Engineer: The target is a bacterial tungsten formylmethanofuran dehydrogenase, possibly just one domain: MAQIKFNIERCKSCELCVAACPRKLITMSDDYNPKGVRYACIHDTAKCSACGMCYRTCPDLVIEIEK

The starting antibody Fv, numbered sequentially along each chain, is: VH: EVQLVESGGGLVKPGGSLKLSCAASGFSISEIAMSWVRQSPEKRLEWVATIMDLFGLTYYPDSVKGRFTISRDNAKNTLYLQMSSLRSDDTAIYYCTRDGYHHGSPAYWGQGTILTVSS VL: DIVVTQSPKFMSTSAGDRVSITCKARQDVRSFLNWYQQKPGQSPKLLIYRASTRHTGVPDRFTGSGSGTDFTLTISSVQSEDVADYFCQQVSTVYSTFGAGTKLELK

Structure prediction before any mutation:
Amino acid sequence: MAQIKFNIERCKSCELCVAACPRKLITMSDDYNPKGVRYACIHDTAKCSACGMCYRTCPDLVIEIEK
Amino acid sequence: EVQLVESGGGLVKPGGSLKLSCAASGFSISEIAMSWVRQSPEKRLEWVATIMDLFGLTYYPDSVKGRFTISRDNAKNTLYLQMSSLRSDDTAIYYCTRDGYHHGSPAYWGQGTILTVSS
Amino acid sequence: DIVVTQSPKFMSTSAGDRVSITCKARQDVRSFLNWYQQKPGQSPKLLIYRASTRHTGVPDRFTGSGSGTDFTLTISSVQSEDVADYFCQQVSTVYSTFGAGTKLELK
């Protein structure tokens, strides 16, 4: 089972992961993180294929995937 | 019912200090982001401080950073704005605000308290 | 800071008219833009948040639209109680900024 974690405190709100997810599971939060920016969130994680596209595109190491 | 009542405004000389209060009722101020927004005599609105529900982190624009301090007293359910090194362009109505369901959606505003900075 | 430019500054119209107020952000703020109404002697009231969502109790004649940098508040049939100042605010980050305001008057 894939385990996916978003370390939201690292997020700088670039949205690259939103565009990268082929299943469109990632959106931006309506809330701010400690940096004062809106952060990426994943939804419906059961539908995640663990493809790694979001992880590979994130410049701030927000996303961790364990298979 | 959510209510916000500001107080503590007045006339202050340039370089002076003043502390504003905002008494909150109908909710706990520790559970939600609270802010101060001011309105100049020319009716320009400016955000001046936020204190977050998460760890109580505080944020300020450059115009007031280092001079203004937002804080809260959870036991009194009261938000504060400590202002120092006041300048004439700090003259404004100061509003206390609370967000609605999400950050950046200030659904609740007090009536405001007036600060005048004048020689 | 993200500068937000609001136009027009003044608007004089007749009851029942359709009016639009625009707000342009210098940078992409996605949908994180609010609209406020302020009547004389009152504090601002939230009308629209997230660019297009009406706050509770706001009449459906008020519509917000746009995303990215260009936003519009439309009043489909102006009523006498709509005489007020209107402000937009970008809230893409905690470092929010307001437009300079639009004064709406009736002829």
């Amino acid at each position: 089972m894939a385990q996916i974690k978003f370390n939201i405190e690292r997020c700088k709100s670039c949205e690259l992961c939103v565009a990268a997810c082929p299943r469109k599971l990632i959106t931006m939060s309506d809330d701010y993180n400690p940096k004062g920016v809106r952060y990426a969130c994943i939804h419906d994680t059961a539908k995640c294929s663990a493809c790694g596209m979001c992880y590979r595109t994130c410049p701030d190491l927000v996303i961790e995937i364990e298979k | 019912e959510v209510q916000l009542v500001e107080s503590g405004g007045g006339l202050v000389k340039p370089g002076g200090s003043l502390k504003l209060s905002c008494a909150a009722s109908g909710f706990s101020i520790s559970e939600i982001a609270m802010s101060w927004v001011r309105q100049s005599p020319e009716k320009r609105l400016e955000w001046v401080a936020t204190i977050m529900d998460l760890f109580g982190l505080t944020y300020y624009p450059d115009s007031v950073k280092g001079r203004f301090t937002i804080s809260r007293d959870n036991a009194k359910n009261t938000l504060y704005l400590q202002m120092s090194s006041l300048r004439s362009d700090d003259t404004a109505i100061y509003y206390c605000t609370r967000d609605g369901y999400h950050h950046g959606s200030p659904a609740y505003w007090g009536q405001g308290t007036i600060l005048t900075v004048s020689s | 800071d993200i500068v937000v430019t609001q136009s027009p500054k003044f608007m004089s119209t007749s009851a029942g008219d359709r009016v639009s107020i625009t707000c342009k952000a210098r940078q992409d703020v996605r949908s994180f833009l609010n609209w406020y109404q302020q009547k004389p002697g009152q504090s601002p009231k939230l009308l629209i948040y997230r660019a297009s969502t009406r706050h509770t109790g706001v009449p459906d004649r008020f519509t917000g639209s746009g995303s990215g940098t260009d936003f519009t508040l439309t009043i489909s049939s102006v009523q006498s109680e709509d005489v007020a100042d209107y402000f937009c605010q970008q809230v893409s980050t905690v470092y929010s900024t307001f437009g300079a305001g639009t004064k709406l008057e009736l002829k």

Analyst: Every structure and outcome here is a model's prediction, not a laboratory measurement.

Engineer: Light V91 hydrogen-bonds through its backbone to target Y32 and R38, and light S92 likewise to R38. Gain, loss or no change from V91→L with S92→G?

Analyst: A large predicted loss, with no reliable pose. Since these bonds use the backbone, a bulkier leucine or flexible glycine may unsettle the CDR-L3 loop. The starting design remains the reference.

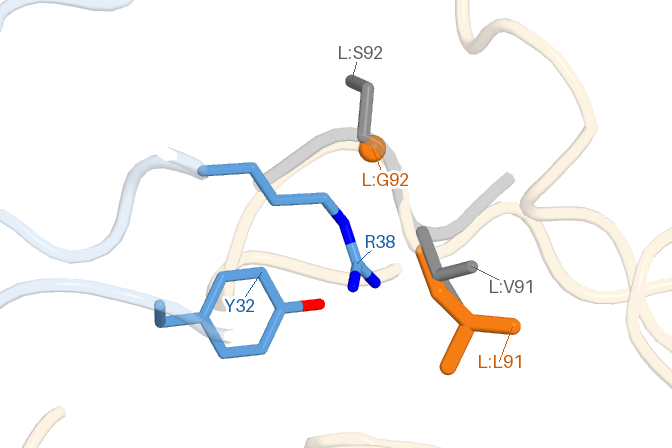
Light V91→L and S92→G beside target Y32 and R38, with old side chains gray, new ones orange and target residues blue. Each close-up shows one of several predicted models, with close polar atoms joined by dashes; the discussion ignores those that don't recur across predictions.

Engineer: Heavy H103 packs against target D31 and Y32 and hydrogen-bonds to both and to R38; heavy G104 grazes Y32 and R38. Summarise the binding consequence of H103→Y with G104→Y.

Analyst: Reduced binding is predicted, and the placement becomes uncertain. Two large rings may crowd a space that suits histidine and glycine.

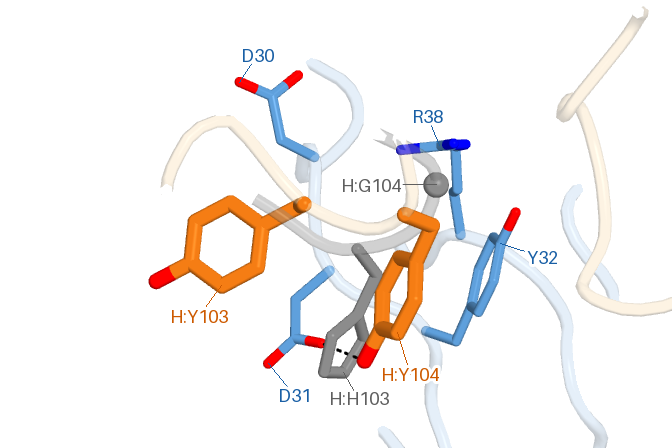
Heavy H103→Y and G104→Y with target D30, D31, Y32 and R38.

Engineer: Heavy F55 has no lasting target contact, while light F32 rests against target R38. Suppose F55→G and F32→P were introduced. What would happen to binding?

Analyst: It is predicted to improve, making this the reference. Light P32 still rests against R38, and heavy G55 has no lasting contact either. Proline might stiffen CDR-L1, but the contacts don't explain the gain.

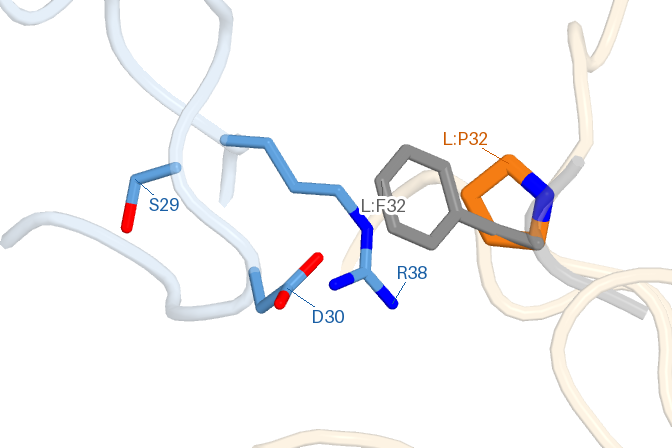
Light F32→P with target S29, D30 and R38.

Engineer: Heavy Y59 lies against target P34 and hydrogen-bonds to its backbone. Light T93 touches target V37 and bonds through its own backbone to Y32. Is Y59→Q with T93→A harmful or helpful?

Analyst: Very harmful, the prediction suggests, and no dependable pose emerges. Glutamine lacks a ring to lay against proline, and alanine loses threonine's branch and hydroxyl. Either could matter.

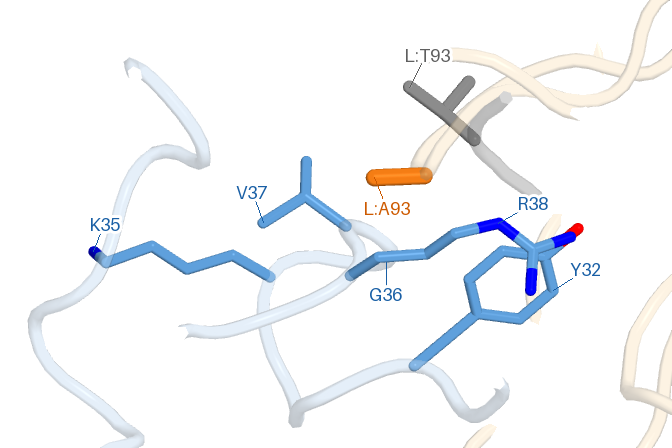
Light T93→A, overlaid on the reference pose, with target Y32, K35, G36, V37 and R38.

Engineer: Light R30 forms a salt bridge with target E15, and light Y95 just brushes target K35. Gain, loss or no change from R30→E with Y95→Q?

Analyst: A large computed loss, without a convincing pose. Glutamate would put a negative charge beside E15, plausibly turning attraction into repulsion, though Y95→Q may contribute.

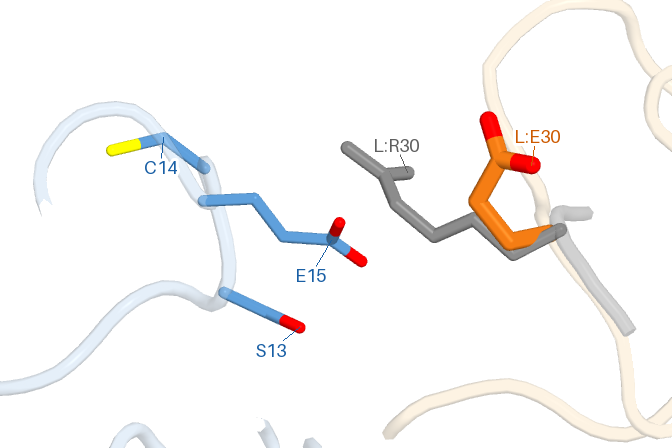
Light R30→E, overlaid on the reference pose, with target S13, C14 and E15.

Engineer: Light R50 makes a salt bridge with target D30, and light V91 has its backbone bonds to target Y32 and R38. Summarise the binding consequence of R50→K with V91→T.

Analyst: Predicted binding is essentially unaltered, so the reference stays. Lysine keeps the salt bridge and packs against D30. Threonine, shaped much like valine, keeps the backbone bonds and adds a side-chain hydrogen bond to R38, without evident benefit here.

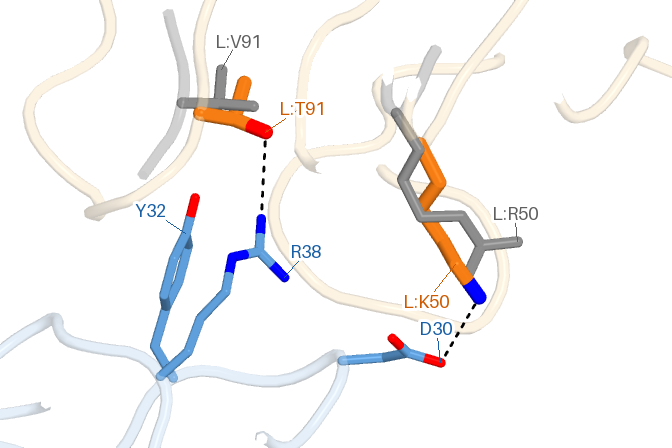
Light V91→T and R50→K with target D30, Y32 and R38.

Engineer: Heavy L57 sits against target P34, and light S92 bonds through its backbone to target R38. Suppose L57→Y and S92→I were introduced. What then?

Analyst: Modelled binding improves, and both mutations join the reference. Both contacts persist, and heavy Y59 now also touches target G36. Tyrosine may offer P34 a broader surface, or branched isoleucine may steady CDR-L3; their shares can't be separated.

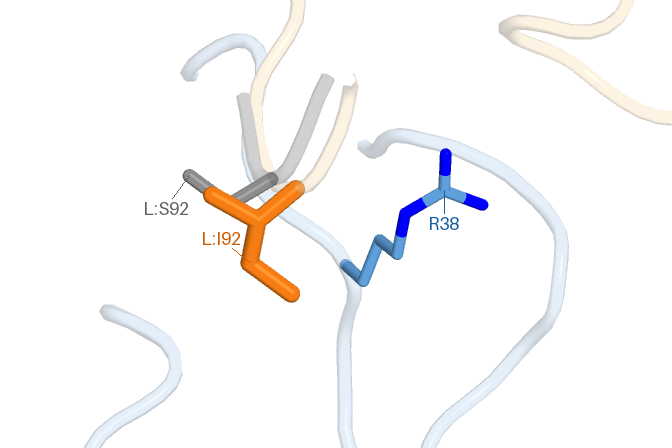
Light S92→I with target R38.

Engineer: Light T93 has its backbone bond to target Y32. Light V94 nestles against target Y32 and G36, with a backbone-to-backbone hydrogen bond to G36. Is T93→S with V94→L harmful or helpful?

Analyst: Severely harmful by prediction, leaving no trustworthy pose. Both mutations look conservative, but each removes a branch at the beta carbon, which may help hold this backbone extended toward the target.

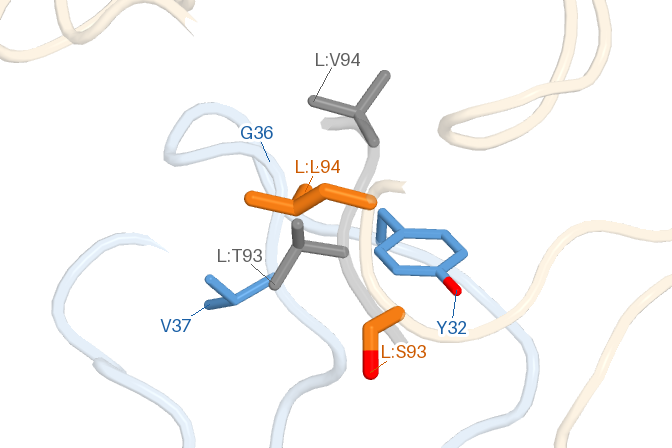
Light T93→S and V94→L with target Y32, G36 and V37.

Engineer: Heavy H103 now hydrogen-bonds to target D30, D31, Y32 and R38 while packing on D31 and Y32. Light T93 still bonds to Y32. Gain, loss or no change from H103→K with T93→K?

Analyst: A steep predicted loss, with no settled pose. Lysine might seem suited to the nearby aspartates, but its flexible chain probably cannot reproduce the fit of histidine's ring or compact threonine.

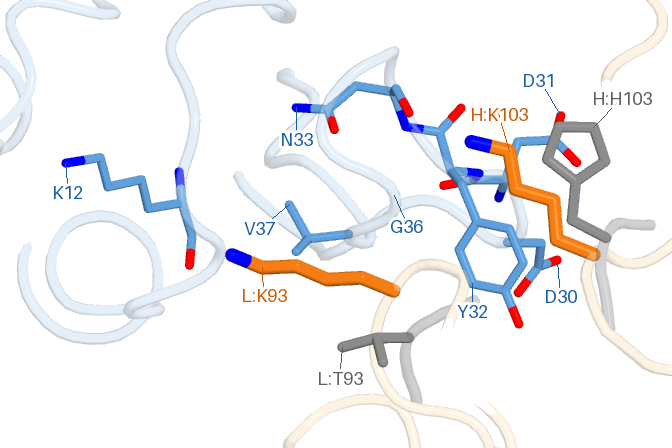
Heavy H103→K and light T93→K, overlaid on the reference pose, with target K12, D30, D31, Y32, N33, G36 and V37.

Engineer: Heavy Y101 only skims target D31, as light Y95 does target K35. Summarise the binding consequence of Y101→W with Y95→G.

Analyst: Sharply reduced binding is predicted, with the placement unresolved. Such faint contacts don't explain it; these residues may instead support the antibody's own loops.

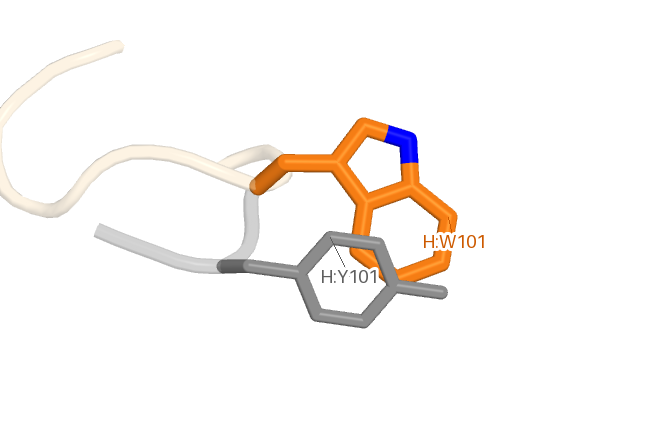
Heavy Y101→W, with no target residue close enough to draw.

Engineer: Light R30 touches target M28 and E15, keeping its salt bridge, and light T93 has its backbone bond to target Y32. Suppose R30→K and T93→Y were introduced. What would happen?

Analyst: Predicted binding weakens greatly, and no credible pose remains. Lysine preserves the charge, so suspicion falls more on the bulky tyrosine, although arginine's longer reach could also matter.

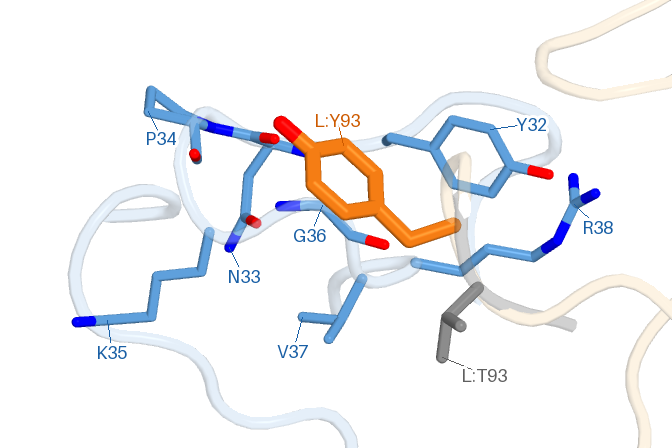
Light T93→Y, overlaid on the reference pose, with target Y32, N33, P34, K35, G36, V37 and R38.

Engineer: Heavy H103 engages target D30, D31, Y32 and R38, and light V91's backbone engages the last two. Is H103→L with V91→I harmful or helpful?

Analyst: Very harmful, according to the model. Light I91 keeps both backbone bonds, and heavy Y59 gains a bond to the backbone of target N33, but heavy L103 retains only packing on D31. The lost hydrogen bonds and Y32 packing are the likelier cause.

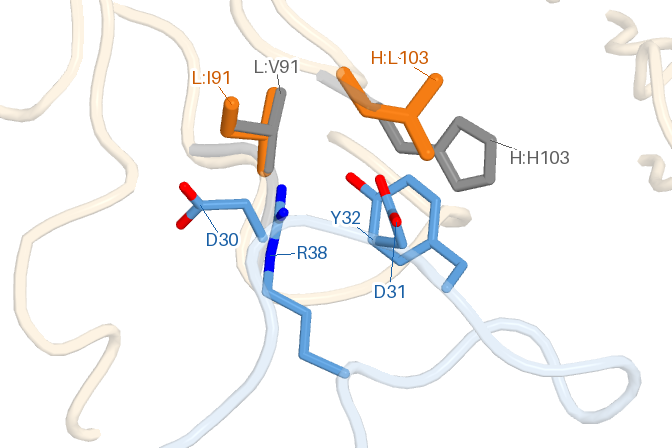
Heavy H103→L and light V91→I with target D30, D31, Y32 and R38.

Engineer: Light T93 bonds to target Y32, while light V94 packs on target Y32 and G36 and pairs with G36's backbone. Gain, loss or no change from T93→S with V94→H?

Analyst: A large predicted loss, with no reliable placement. Histidine may fit poorly in valine's close quarters, but this variant shares T93→S with the earlier leucine variant, so serine could account for both.

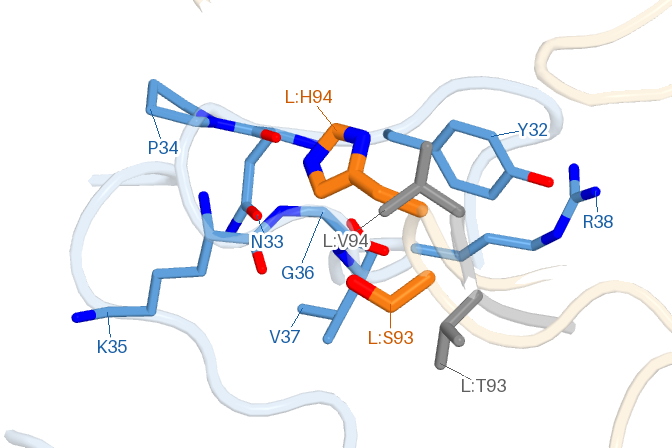
Light V94→H and T93→S, overlaid on the reference pose, with target Y32, N33, P34, K35, G36, V37 and R38.

Engineer: Heavy Y59 covers target P34 and G36 and bonds to P34's backbone; light I92's backbone bonds to target R38. Summarise the binding consequence of Y59→G with I92→L.

Analyst: Computed binding is much reduced, and the pose becomes indeterminate. Glycine removes both ring and hydroxyl, which seems more damaging than exchanging isoleucine for its isomer.

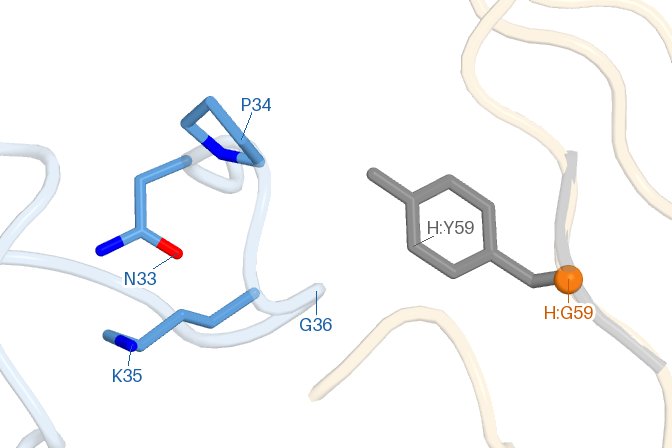
Heavy Y59→G, overlaid on the reference pose, with target N33, P34, K35 and G36.

Engineer: Light V91 reaches target Y32 and R38 through its backbone, and light Y95 hardly meets target K35. Suppose V91→G and Y95→W were introduced. What would happen?

Analyst: The model expects little change, so neither is kept. Light G91 preserves both bonds, suggesting valine's side chain is dispensable here. Light W95 packs against target G36, perhaps also preserving tyrosine's structural role.

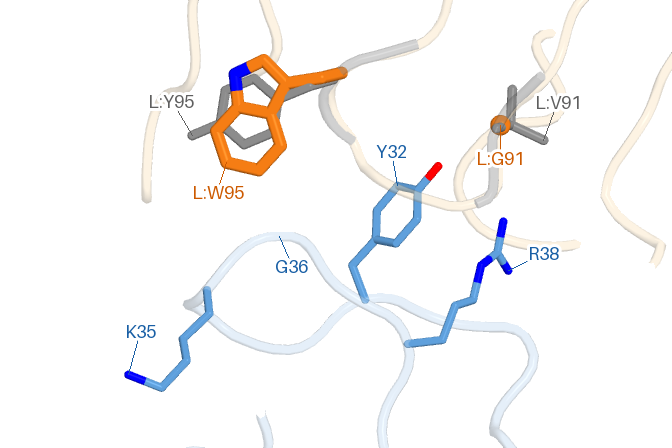
Light V91→G and Y95→W with target Y32, K35, G36 and R38.

Engineer: Light R50 touches target D30 and forms a salt bridge with it; light V91 has its backbone bonds to target Y32 and R38. On the current reference, is R50→K with V91→T harmful or helpful?

Analyst: Helpful, the prediction says, and this becomes the reference. Lysine holds the salt bridge, while threonine keeps the backbone bonds and adds its own bond to R38. The same pair was neutral before heavy Y57 and light I92 arrived, so context may matter, though the similar contacts don't show why.

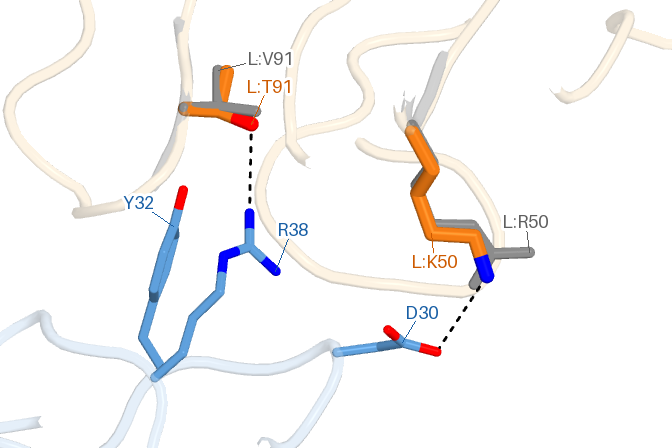
Light V91→T and R50→K with target D30, Y32 and R38.

Engineer: Heavy Y57 leans on target P34, and light T93's backbone bonds to target Y32. Gain, loss or no change from Y57→G with T93→I?

Analyst: A large predicted loss, with no secure pose. Glycine gives up the packing on P34. Isoleucine retains threonine's branching but is larger and lacks its hydroxyl, so either mutation could be responsible.

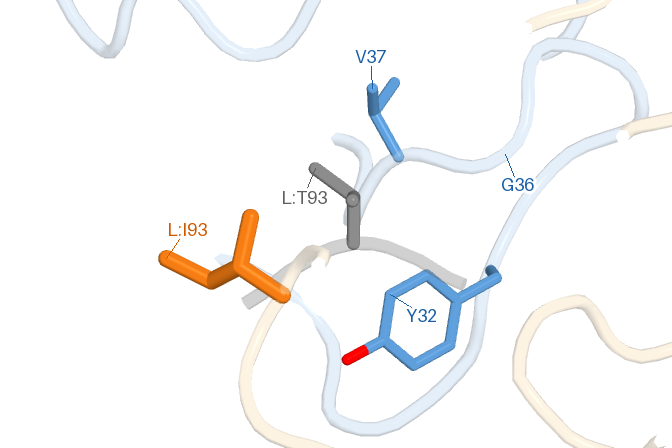
Light T93→I with target Y32, G36 and V37.

Engineer: Which design comes out best?

Analyst: The one carrying heavy F55→G and L57→Y with light F32→P, R50→K, V91→T and S92→I. Its predicted binding is far better than the start's, with moderate confidence in the interface: VH: EVQLVESGGGLVKPGGSLKLSCAASGFSISEIAMSWVRQSPEKRLEWVATIMDLGGYTYYPDSVKGRFTISRDNAKNTLYLQMSSLRSDDTAIYYCTRDGYHHGSPAYWGQGTILTVSS VL: DIVVTQSPKFMSTSAGDRVSITCKARQDVRSPLNWYQQKPGQSPKLLIYKASTRHTGVPDRFTGSGSGTDFTLTISSVQSEDVADYFCQQTITVYSTFGAGTKLELK

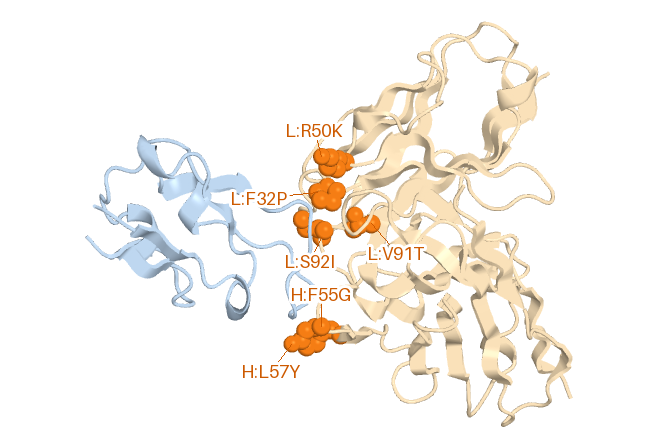
The final complex, with the target pale blue, the binder pale orange and side chains that differ from the start as orange spheres.

Engineer: What does this target want from a binder?

Analyst: The predictions favor gripping the target loop from D30 to R38, with Y32 central. Light 91 to 94 supply backbone hydrogen bonds to target Y32, G36 and R38, best with threonine, isoleucine, threonine and valine in that order. Heavy 103 favors histidine, which combines packing and hydrogen bonding at target D31 and Y32, helped by heavy M52 on Y32 and heavy H102 on D30.

Tyrosines at heavy 57 and 59 suit target P34, and proline at light 32 suffices against target R38. Positive side chains at light 30 and 50 complement target E15 and D30.

The predictions discourage replacing heavy H103, light T93 or light V94, stripping the side chains that cover target P34, placing an acid opposite target E15, and losing the aromatic ring at light 95. Every mutation came paired with another, so these single-position preferences remain inferences.